The target is a putative addiction module toxin from unclassified Wolbachia.
Target sequence: MEPKEYKIKFLESVDKKDLPRIPKKERETIKKAIAERLKTDPANRGEALRYGLKGYRRLKVGKCRVVYQINVIQYLVTVVSIKYRKDVYKKKIKSV
Starting binder, the first parent sequence: ELKKELEKSLEEAFKILKIFMKKYPKVKKELDSLLSDVVDVEVDLMDGEDYEKNAKILYNFATAFEKIAKKNNVEISDESKKIFNEFRKKFPQ

The two are predicted to dock like this:
């Protein structure tokens, strides 16, 4: 059996609150990158959230932290948050 | 300290949201914005950022949740009301 692709849904709050905080020219590229990373095997991407949001995972996509939930029965990934990283403004420039 | 209080309160907020969204599907769309706020707090905690900002988010979560419940004529359990009062007490403005 071929692995099934998941459908990717973005919450309305993501479209209204999160995406406008991303530079306009990056928005479609970020949405496409999220969909590509998550359409196959989303349970093995990213990391599980730690502080009580069981069933949610966080994935780093470019400058963004993306939080999503997986419905394995319906083959649906719901993106519930896209948070643009702030380290560009306050990050110390030191090699690690 | 504040980080530990935020961590505990995130668990409480998520449990209350999950129960309400399952019990009252008609209210789910309004609650998705509160879920997004709780998720944002957890992302900041994982990055070790903005504890004071995130305390204000949880303070406001309690009032925003109660407002949504009243608007939709749905009851909040006494246990959840107690948790919301604790949020407003321990995360002052």
């Amino acid at each position: 059996m071929e692995p099934k692709e998941y459908k990717i849904k973005f919450l309305e709050s993501v479209d209204k609150k999160d995406l406008p905080r991303i530079p306009k020219k990056e928005r479609e590229t970020i949405k496409k990158a999220i969909a590509e990373r998550l359409k196959t095997d989303p349970a093995n991407r990213g990391e599980a959230l730690r502080y009580g949001l069981k069933g949610y995972r966080r994935l780093k996509v470019g400058k963004c932290r993306v939080v999503y939930q997986i419905n394995v029965i319906q083959y649906l990934v719901t993106v519930v948050s896209i948070k643009y990283r702030k380290d560009v403004y306050k990050k110390k420039i030191k090699s690690v | 300290e504040l980080k530990k209080e935020l961590e505990k309160s995130l668990e409480e907020a998520f449990k209350i949201l999950k129960i309400f969204m399952k019990k009252y599907p008609k209210v789910k769309k309004e609650l998705d914005s509160l879920l997004s706020d709780v998720v944002d707090v957890e992302v900041d905690l994982m990055d070790g950022e903005d504890y004071e900002k995130n305390a204000k988010i949880l303070y406001n979560f309690a009032t925003a949740f109660e407002k949504i419940a009243k608007k939709n004529n749905v009851e909040i359990s006494d246990e959840s009301k107690k948790i919301f009062n604790e949020f407003r007490k321990k995360f002052p403005q």
Every structure and outcome below is computed, not measured: the effect of each edit is inferred from a structure prediction model's own judgement of the interface.

Q: In the parent sequence, meaning the best binder so far, Phe14 sits on helix 1 and lies against the target's Leu53. I need a binder at least as good as that parent. Does the Phe14→His mutant clear the bar?

A: Yes, it is predicted to match it, and the parent stays as it is. His14 still touches Leu53, adds Tyr56, and its side chain hydrogen-bonds to the backbone of Gly52. Histidine is also a flat aromatic ring, which probably lets it stand in for phenylalanine here.

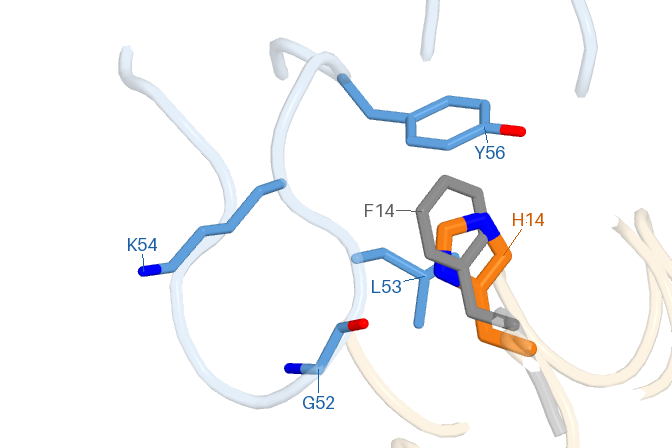
Close-up of Phe14→His, with the old side chain gray, the new one orange, and target residues Gly52, Leu53, Lys54 and Tyr56 in blue. Each close-up shows one of several predicted models, with close polar atoms joined by dashes; the text counts only contacts that most of the models share.

Q: Glu11, also on helix 1, rests against the target's Tyr51. If you tried Glu11→His in the binder, what outcome for binding would you anticipate?

A: Essentially no change is predicted, so the parent sequence is kept. His11 has only slight contact with Tyr51. Since the charge is lost without a penalty, Glu11's negative charge probably matters little at this spot.

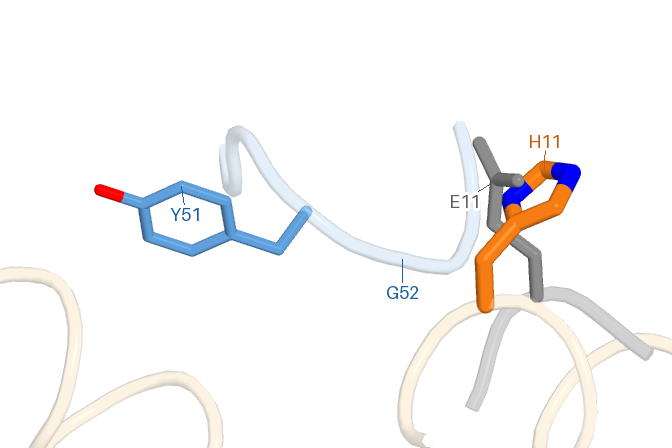
Close-up of Glu11→His, with target residues Tyr51 and Gly52 drawn.

Q: Back to Phe14 and its contact with the target's Leu53. In the computational model, does Phe14→Trp tighten or loosen the complex with the target?

A: Neither; the modelled complex is about as strong as before, and the parent sequence stays. The binder does shift its pose, however. Trp14 now lies against Tyr51 instead of Leu53, and the binder's Leu45 loses its own contact with Tyr51. A larger aromatic ring seems tolerated, perhaps because the binder can resettle around it.

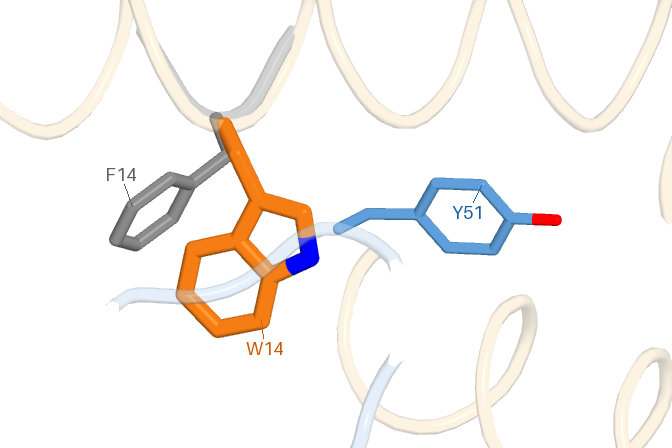
Close-up of Phe14→Trp, the old binder laid onto the new pose, with target residue Tyr51 drawn.

Q: Asp47, on helix 2, forms salt bridges with two target arginines, Arg58 and Arg65. I'd be very thankful if you could tell me whether the Asp47→Lys mutant loses or gains affinity relative to the parent sequence.

A: It is predicted to lose affinity, so the edit is dropped. The model no longer places the binder reliably, which leaves no new contacts to read. The likely reason is charge: lysine is positive, so attraction to the two arginines gives way to repulsion.

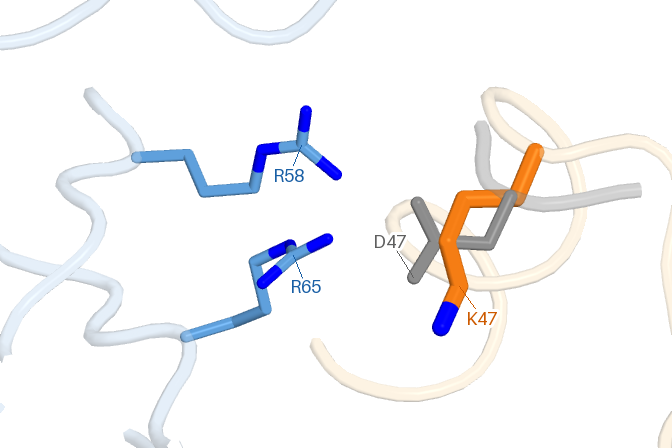
Close-up of Asp47→Lys, the mutant laid onto the earlier design's pose, with target residues Arg58 and Arg65 drawn.

Q: Glu49 lies in a loop of the binder and has no steady contact with the target. Give a verdict on Glu49→Ser: tighter, looser, or same binding?

A: About the same, by prediction, and the parent sequence is unchanged. Ser49 has no steady contact either. An edit away from the interface would be expected to have little direct effect.

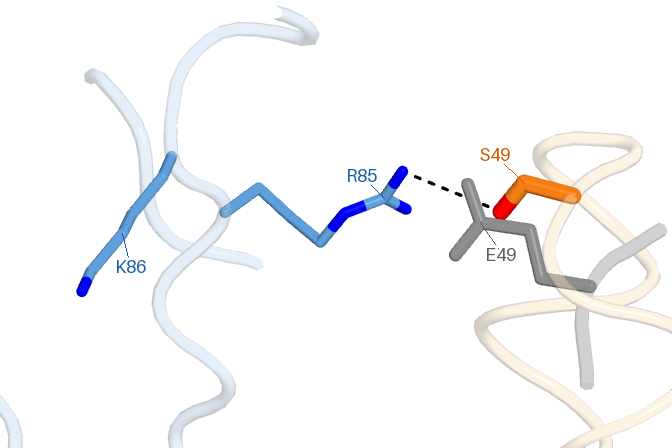
Close-up of Glu49→Ser, with target residues Arg85 and Lys86 drawn.

Q: Phe84, on helix 4, has no steady contact with the target. Does the Phe84→Leu mutant do at least as well as the parent sequence?

A: Yes, it is predicted to draw level, though not to replace the parent. Leu84 stays out of contact too. Elsewhere, the binder's Asp47 picks up a salt bridge with the target's Arg85, but that comes with no predicted gain.

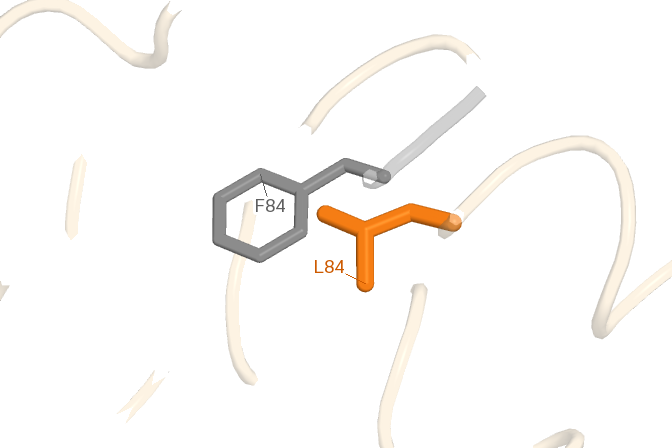
Close-up of Phe84→Leu, where no target residue is close enough to be drawn.

Q: Asp47 comes up again, with its salt bridges to the target's Arg58 and Arg65. If you tried Asp47→Ile, what outcome for binding would you anticipate?

A: A decline is predicted, and the parent sequence stays. Once more the model gives no trustworthy placement, so there are no new contacts to describe. Isoleucine is neutral and greasy, so it cannot pair with the arginines. It brings no repulsive charge either, which suggests that losing the acid is harmful in itself.

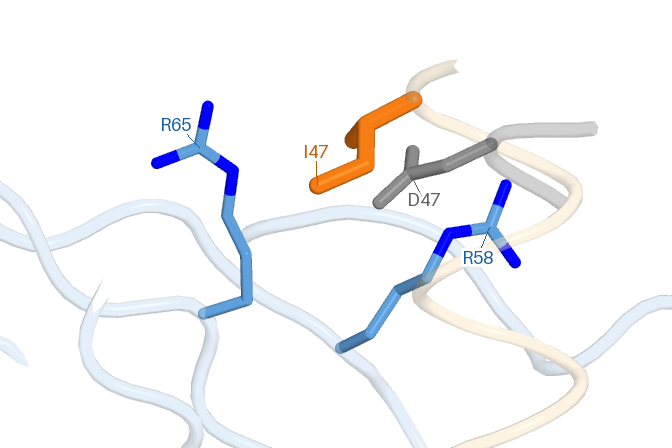
Close-up of Asp47→Ile, with target residues Arg58 and Arg65 drawn.

Q: Lys29, on helix 2, makes a salt bridge with the target's Glu12. Does Lys29→Arg tighten or loosen the modelled complex?

A: Neither; predicted binding is about the same, and the edit is not carried forward. Arg29 keeps the salt bridge with Glu12. Both side chains are long and positively charged, so one can plausibly do the other's job.

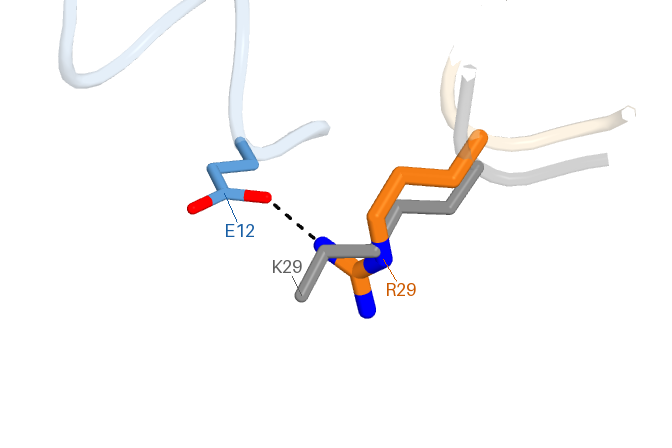
Close-up of Lys29→Arg, with target residue Glu12 drawn.

Q: Leu35, on helix 2, lies against the target's Tyr56. Does the Leu35→Phe mutant lose or gain affinity relative to the parent sequence?

A: Neither a gain nor a loss is predicted, and the parent stays. Phe35 meets Leu53 rather than Tyr56, while Asp47 adds a salt bridge with the target's Arg85. One greasy side chain replaces another, which probably explains why the edit is tolerated.

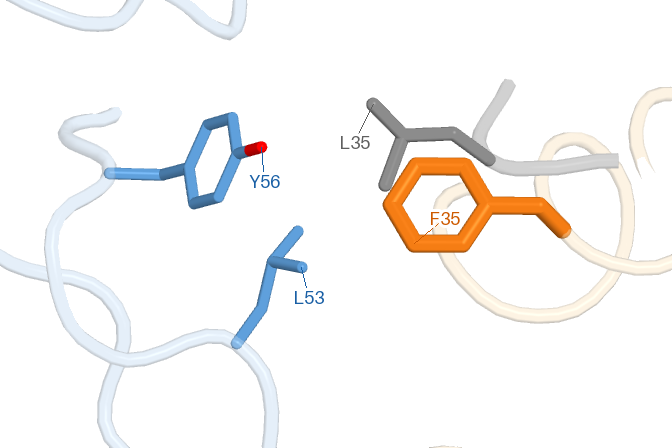
Close-up of Leu35→Phe, with target residues Leu53 and Tyr56 drawn.

Q: Lys3, near the start of helix 1, has no steady contact with the target. What is your verdict on Lys3→Met: tighter, looser, or same?

A: Roughly the same, the model predicts, so the parent sequence is retained. Met3 makes no steady contact, though Asp47 again gains a salt bridge with Arg85. Position 3 appears to contribute little directly.

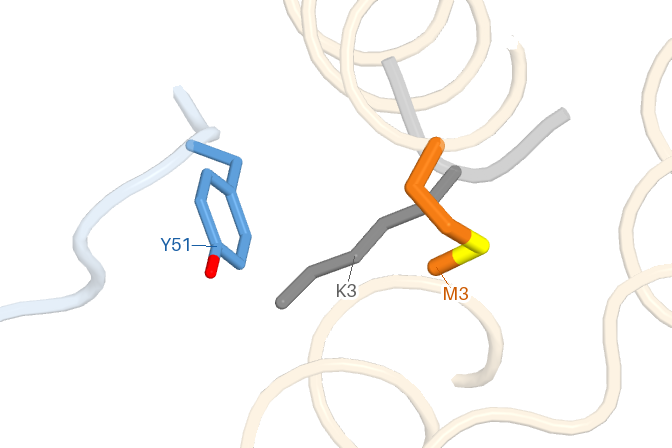
Close-up of Lys3→Met, with target residue Tyr51 drawn.

Q: Glu42, on helix 2, touches the target's Leu49 and Tyr51, and its side chain hydrogen-bonds to the backbone of Arg50 and Tyr51. Would a Glu42→Leu mutant be at least as good as the parent sequence?

A: Yes, it is predicted to equal the parent, which remains in place. Leu42 touches Leu49, Tyr51 and Leu53 but gives up the hydrogen bonds. Nearby, Leu45 loses Tyr51 and Met46 loses Glu47. Added greasy contact may roughly offset the lost polar ones.

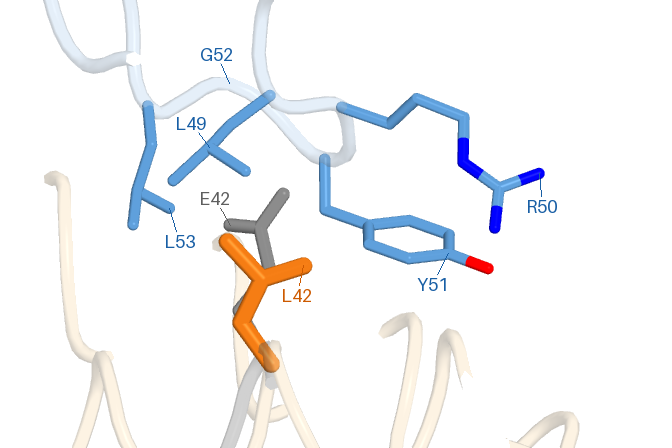
Close-up of Glu42→Leu, with target residues Leu49, Arg50, Tyr51, Gly52 and Leu53 drawn.

Q: The same Glu42, with the same contacts, is now changed to a small polar residue. What would you anticipate for binding from Glu42→Ser?

A: An improvement is predicted, and this mutant becomes the new parent sequence. Ser42 keeps a side-chain hydrogen bond to the backbone of Arg50 and touches Leu53. Around it, Leu10 reaches Leu53, Val39 reaches Leu49, and the backbone of Leu45 hydrogen-bonds to Tyr51. Serine is small yet still polar, which may let its neighbours settle closer without giving up all the hydrogen bonding.

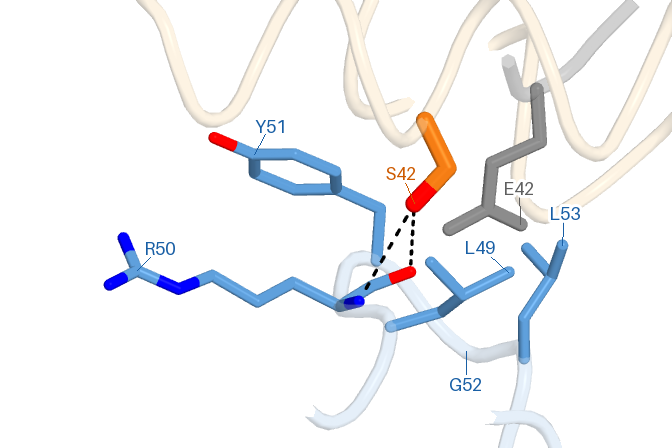
Close-up of Glu42→Ser, with target residues Leu49, Arg50, Tyr51, Gly52 and Leu53 drawn.

Q: In this new parent, Leu45 on helix 2 lies against the target's Tyr51 and hydrogen-bonds to it through its backbone. Does Leu45→Ser tighten or loosen the modelled complex?

A: It is predicted to loosen the complex, so the parent sequence stays. Ser45 still touches Tyr51, but the backbone hydrogen bond is gone, and Val39 loses Leu49 and Leu53. Serine offers far less greasy surface than leucine, a likely cost beside an aromatic ring.

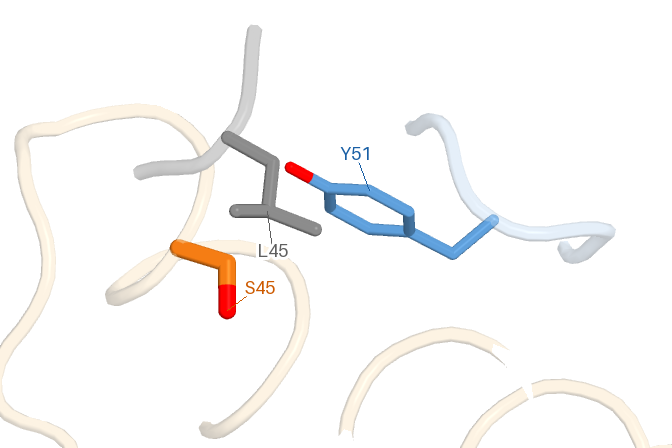
Close-up of Leu45→Ser, with target residue Tyr51 drawn.

Q: Glu11 still rests against the target's Tyr51. Does the Glu11→Tyr mutant lose or gain affinity relative to the parent sequence?

A: Neither, according to the prediction, and the parent is kept. Tyr11 touches both Tyr51 and Gly52. The extra contact brings no predicted benefit, and the contacts do not show why.

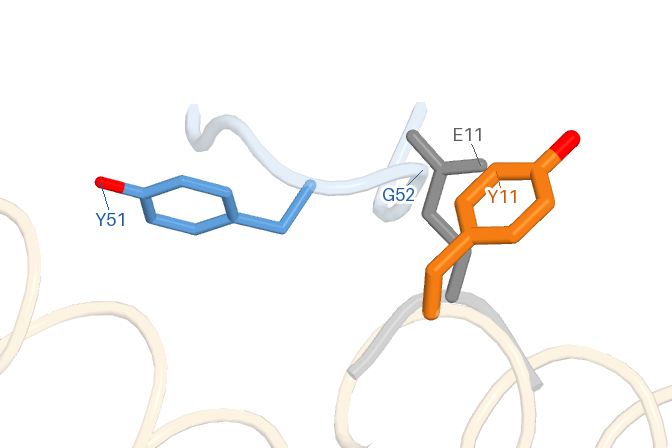
Close-up of Glu11→Tyr, with target residues Tyr51 and Gly52 drawn.

Q: In the current parent, Phe14 touches the target's Gly52, Leu53 and Tyr56. Is Phe14→Gln tighter, looser, or the same?

A: Looser, by prediction, and the edit is rejected. Gln14 keeps Gly52 and Leu53 but loses Tyr56. Leu10 and Val39 both lose Leu53, and Lys29 loses its salt bridge with Glu12; new contacts from Ser42 to Leu49 and Val43 to Lys83 do not make up for this. Glutamine is polar and has no aromatic ring, which probably suits this greasy patch poorly.

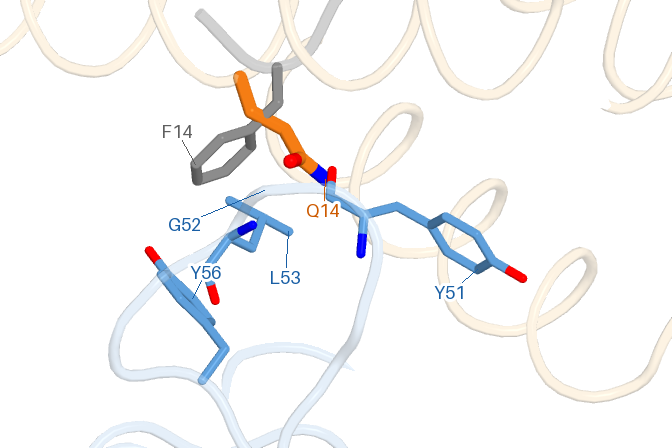
Close-up of Phe14→Gln, with target residues Tyr51, Gly52, Leu53 and Tyr56 drawn.

Q: Val43, on helix 2, lies against the target's Arg58 and Arg65. Does the Val43→Ala mutant at least hold level with the parent sequence?

A: Yes, and it is predicted to surpass it by a large margin, becoming the new parent. Ala43 still touches Arg65, and its backbone hydrogen-bonds to Arg58. Asp40 and Asp44 both gain salt bridges with Arg65, and the side chain of Ser36 hydrogen-bonds to the backbone of Val80. The smaller side chain may make room for the acids to reach the arginine.

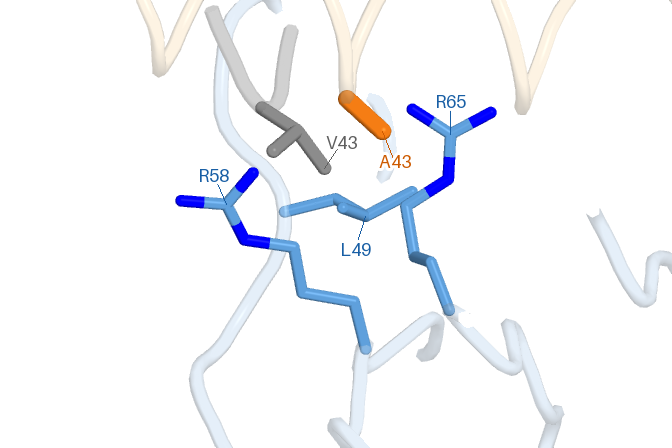
Close-up of Val43→Ala, with target residues Leu49, Arg58 and Arg65 drawn.

Q: Leu10, on helix 1, touches the target's Tyr51 and Leu53. What would you anticipate for binding from Leu10→Val?

A: An improvement is predicted, and the mutant becomes the parent sequence. Val10 keeps Tyr51 but loses Leu53, while Glu11 gains contact with Gly52. A slightly smaller greasy side chain may fit better, but the contacts alone do not clearly explain the gain.

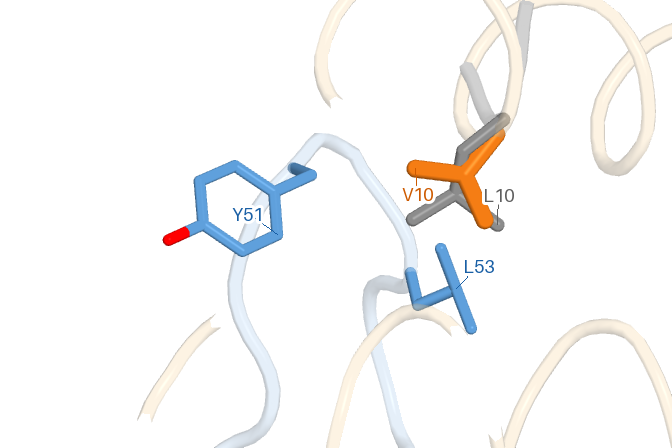
Close-up of Leu10→Val, with target residues Tyr51 and Leu53 drawn.

Q: Leu45→Ser returns, now in the latest parent, where Leu45 again touches the target's Tyr51 and hydrogen-bonds to it through its backbone. Does the edit tighten or loosen the modelled complex?

A: It is predicted to loosen it, and the parent sequence stands. Ser45 still touches Tyr51, but its backbone hydrogen bond moves to Arg50. Phe14 loses Gly52, Leu35 loses Val80 and Val39 loses Leu49, while Lys3 comes near Arg50, a like charge. As before, the loss of greasy surface is the likely reason.

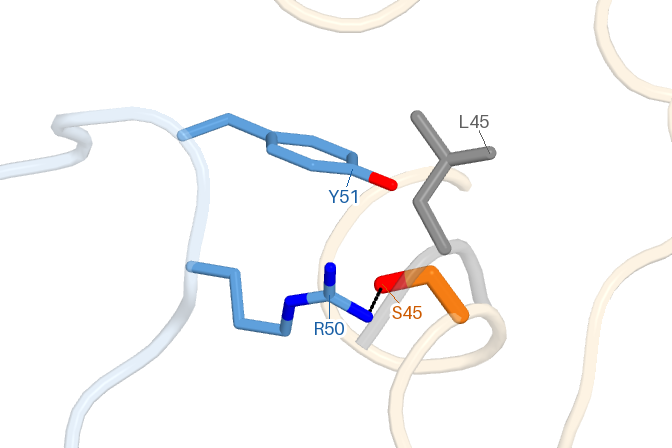
Close-up of Leu45→Ser, with target residues Arg50 and Tyr51 drawn.

Q: Which binder is the overall best, and how does it compare with the start?

A: It is the parent sequence carrying Glu42→Ser, Val43→Ala and Leu10→Val, predicted to be far better than the starting binder.
Best binder sequence: ELKKELEKSVEEAFKILKIFMKKYPKVKKELDSLLSDVVDVSADLMDGEDYEKNAKILYNFATAFEKIAKKNNVEISDESKKIFNEFRKKFPQ

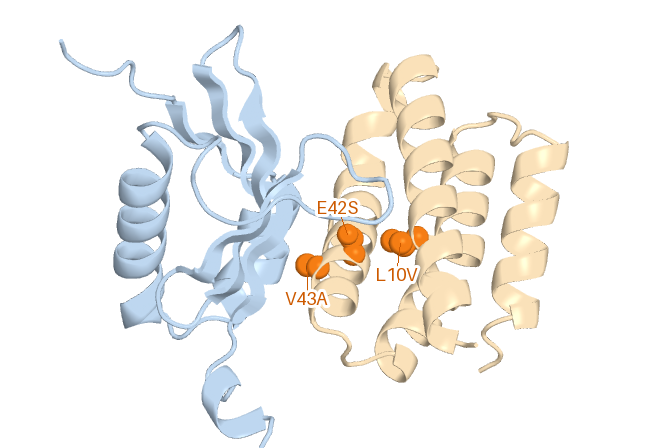
The whole final complex, target pale blue and binder pale orange, with the side chains that differ from the start as orange spheres.

Q: What does this target want from a binder?

A: The predictions favor two helices that divide the work. On helix 1, position 14 favors an aromatic side chain: phenylalanine, histidine and tryptophan rank alike, while glutamine, tried in a later parent, falls behind. Position 10 favors a modest greasy residue, valine over leucine, and position 11 tolerates quite different ones. On helix 2, position 47 calls for an acid facing Arg58 and Arg65; neither a positive nor a greasy replacement holds up. Position 45 favors leucine over serine beside Tyr51, in both parents tested. Position 42 does best with small, polar serine, and position 43 with small alanine, which accompanies new salt bridges from Asp40 and Asp44 to Arg65. Position 29 accepts either long positive side chain opposite Glu12, and position 35 either greasy one tried. What to avoid, then, is losing the acid at 47, putting a small polar residue at 45, or replacing the ring at 14 with a polar chain.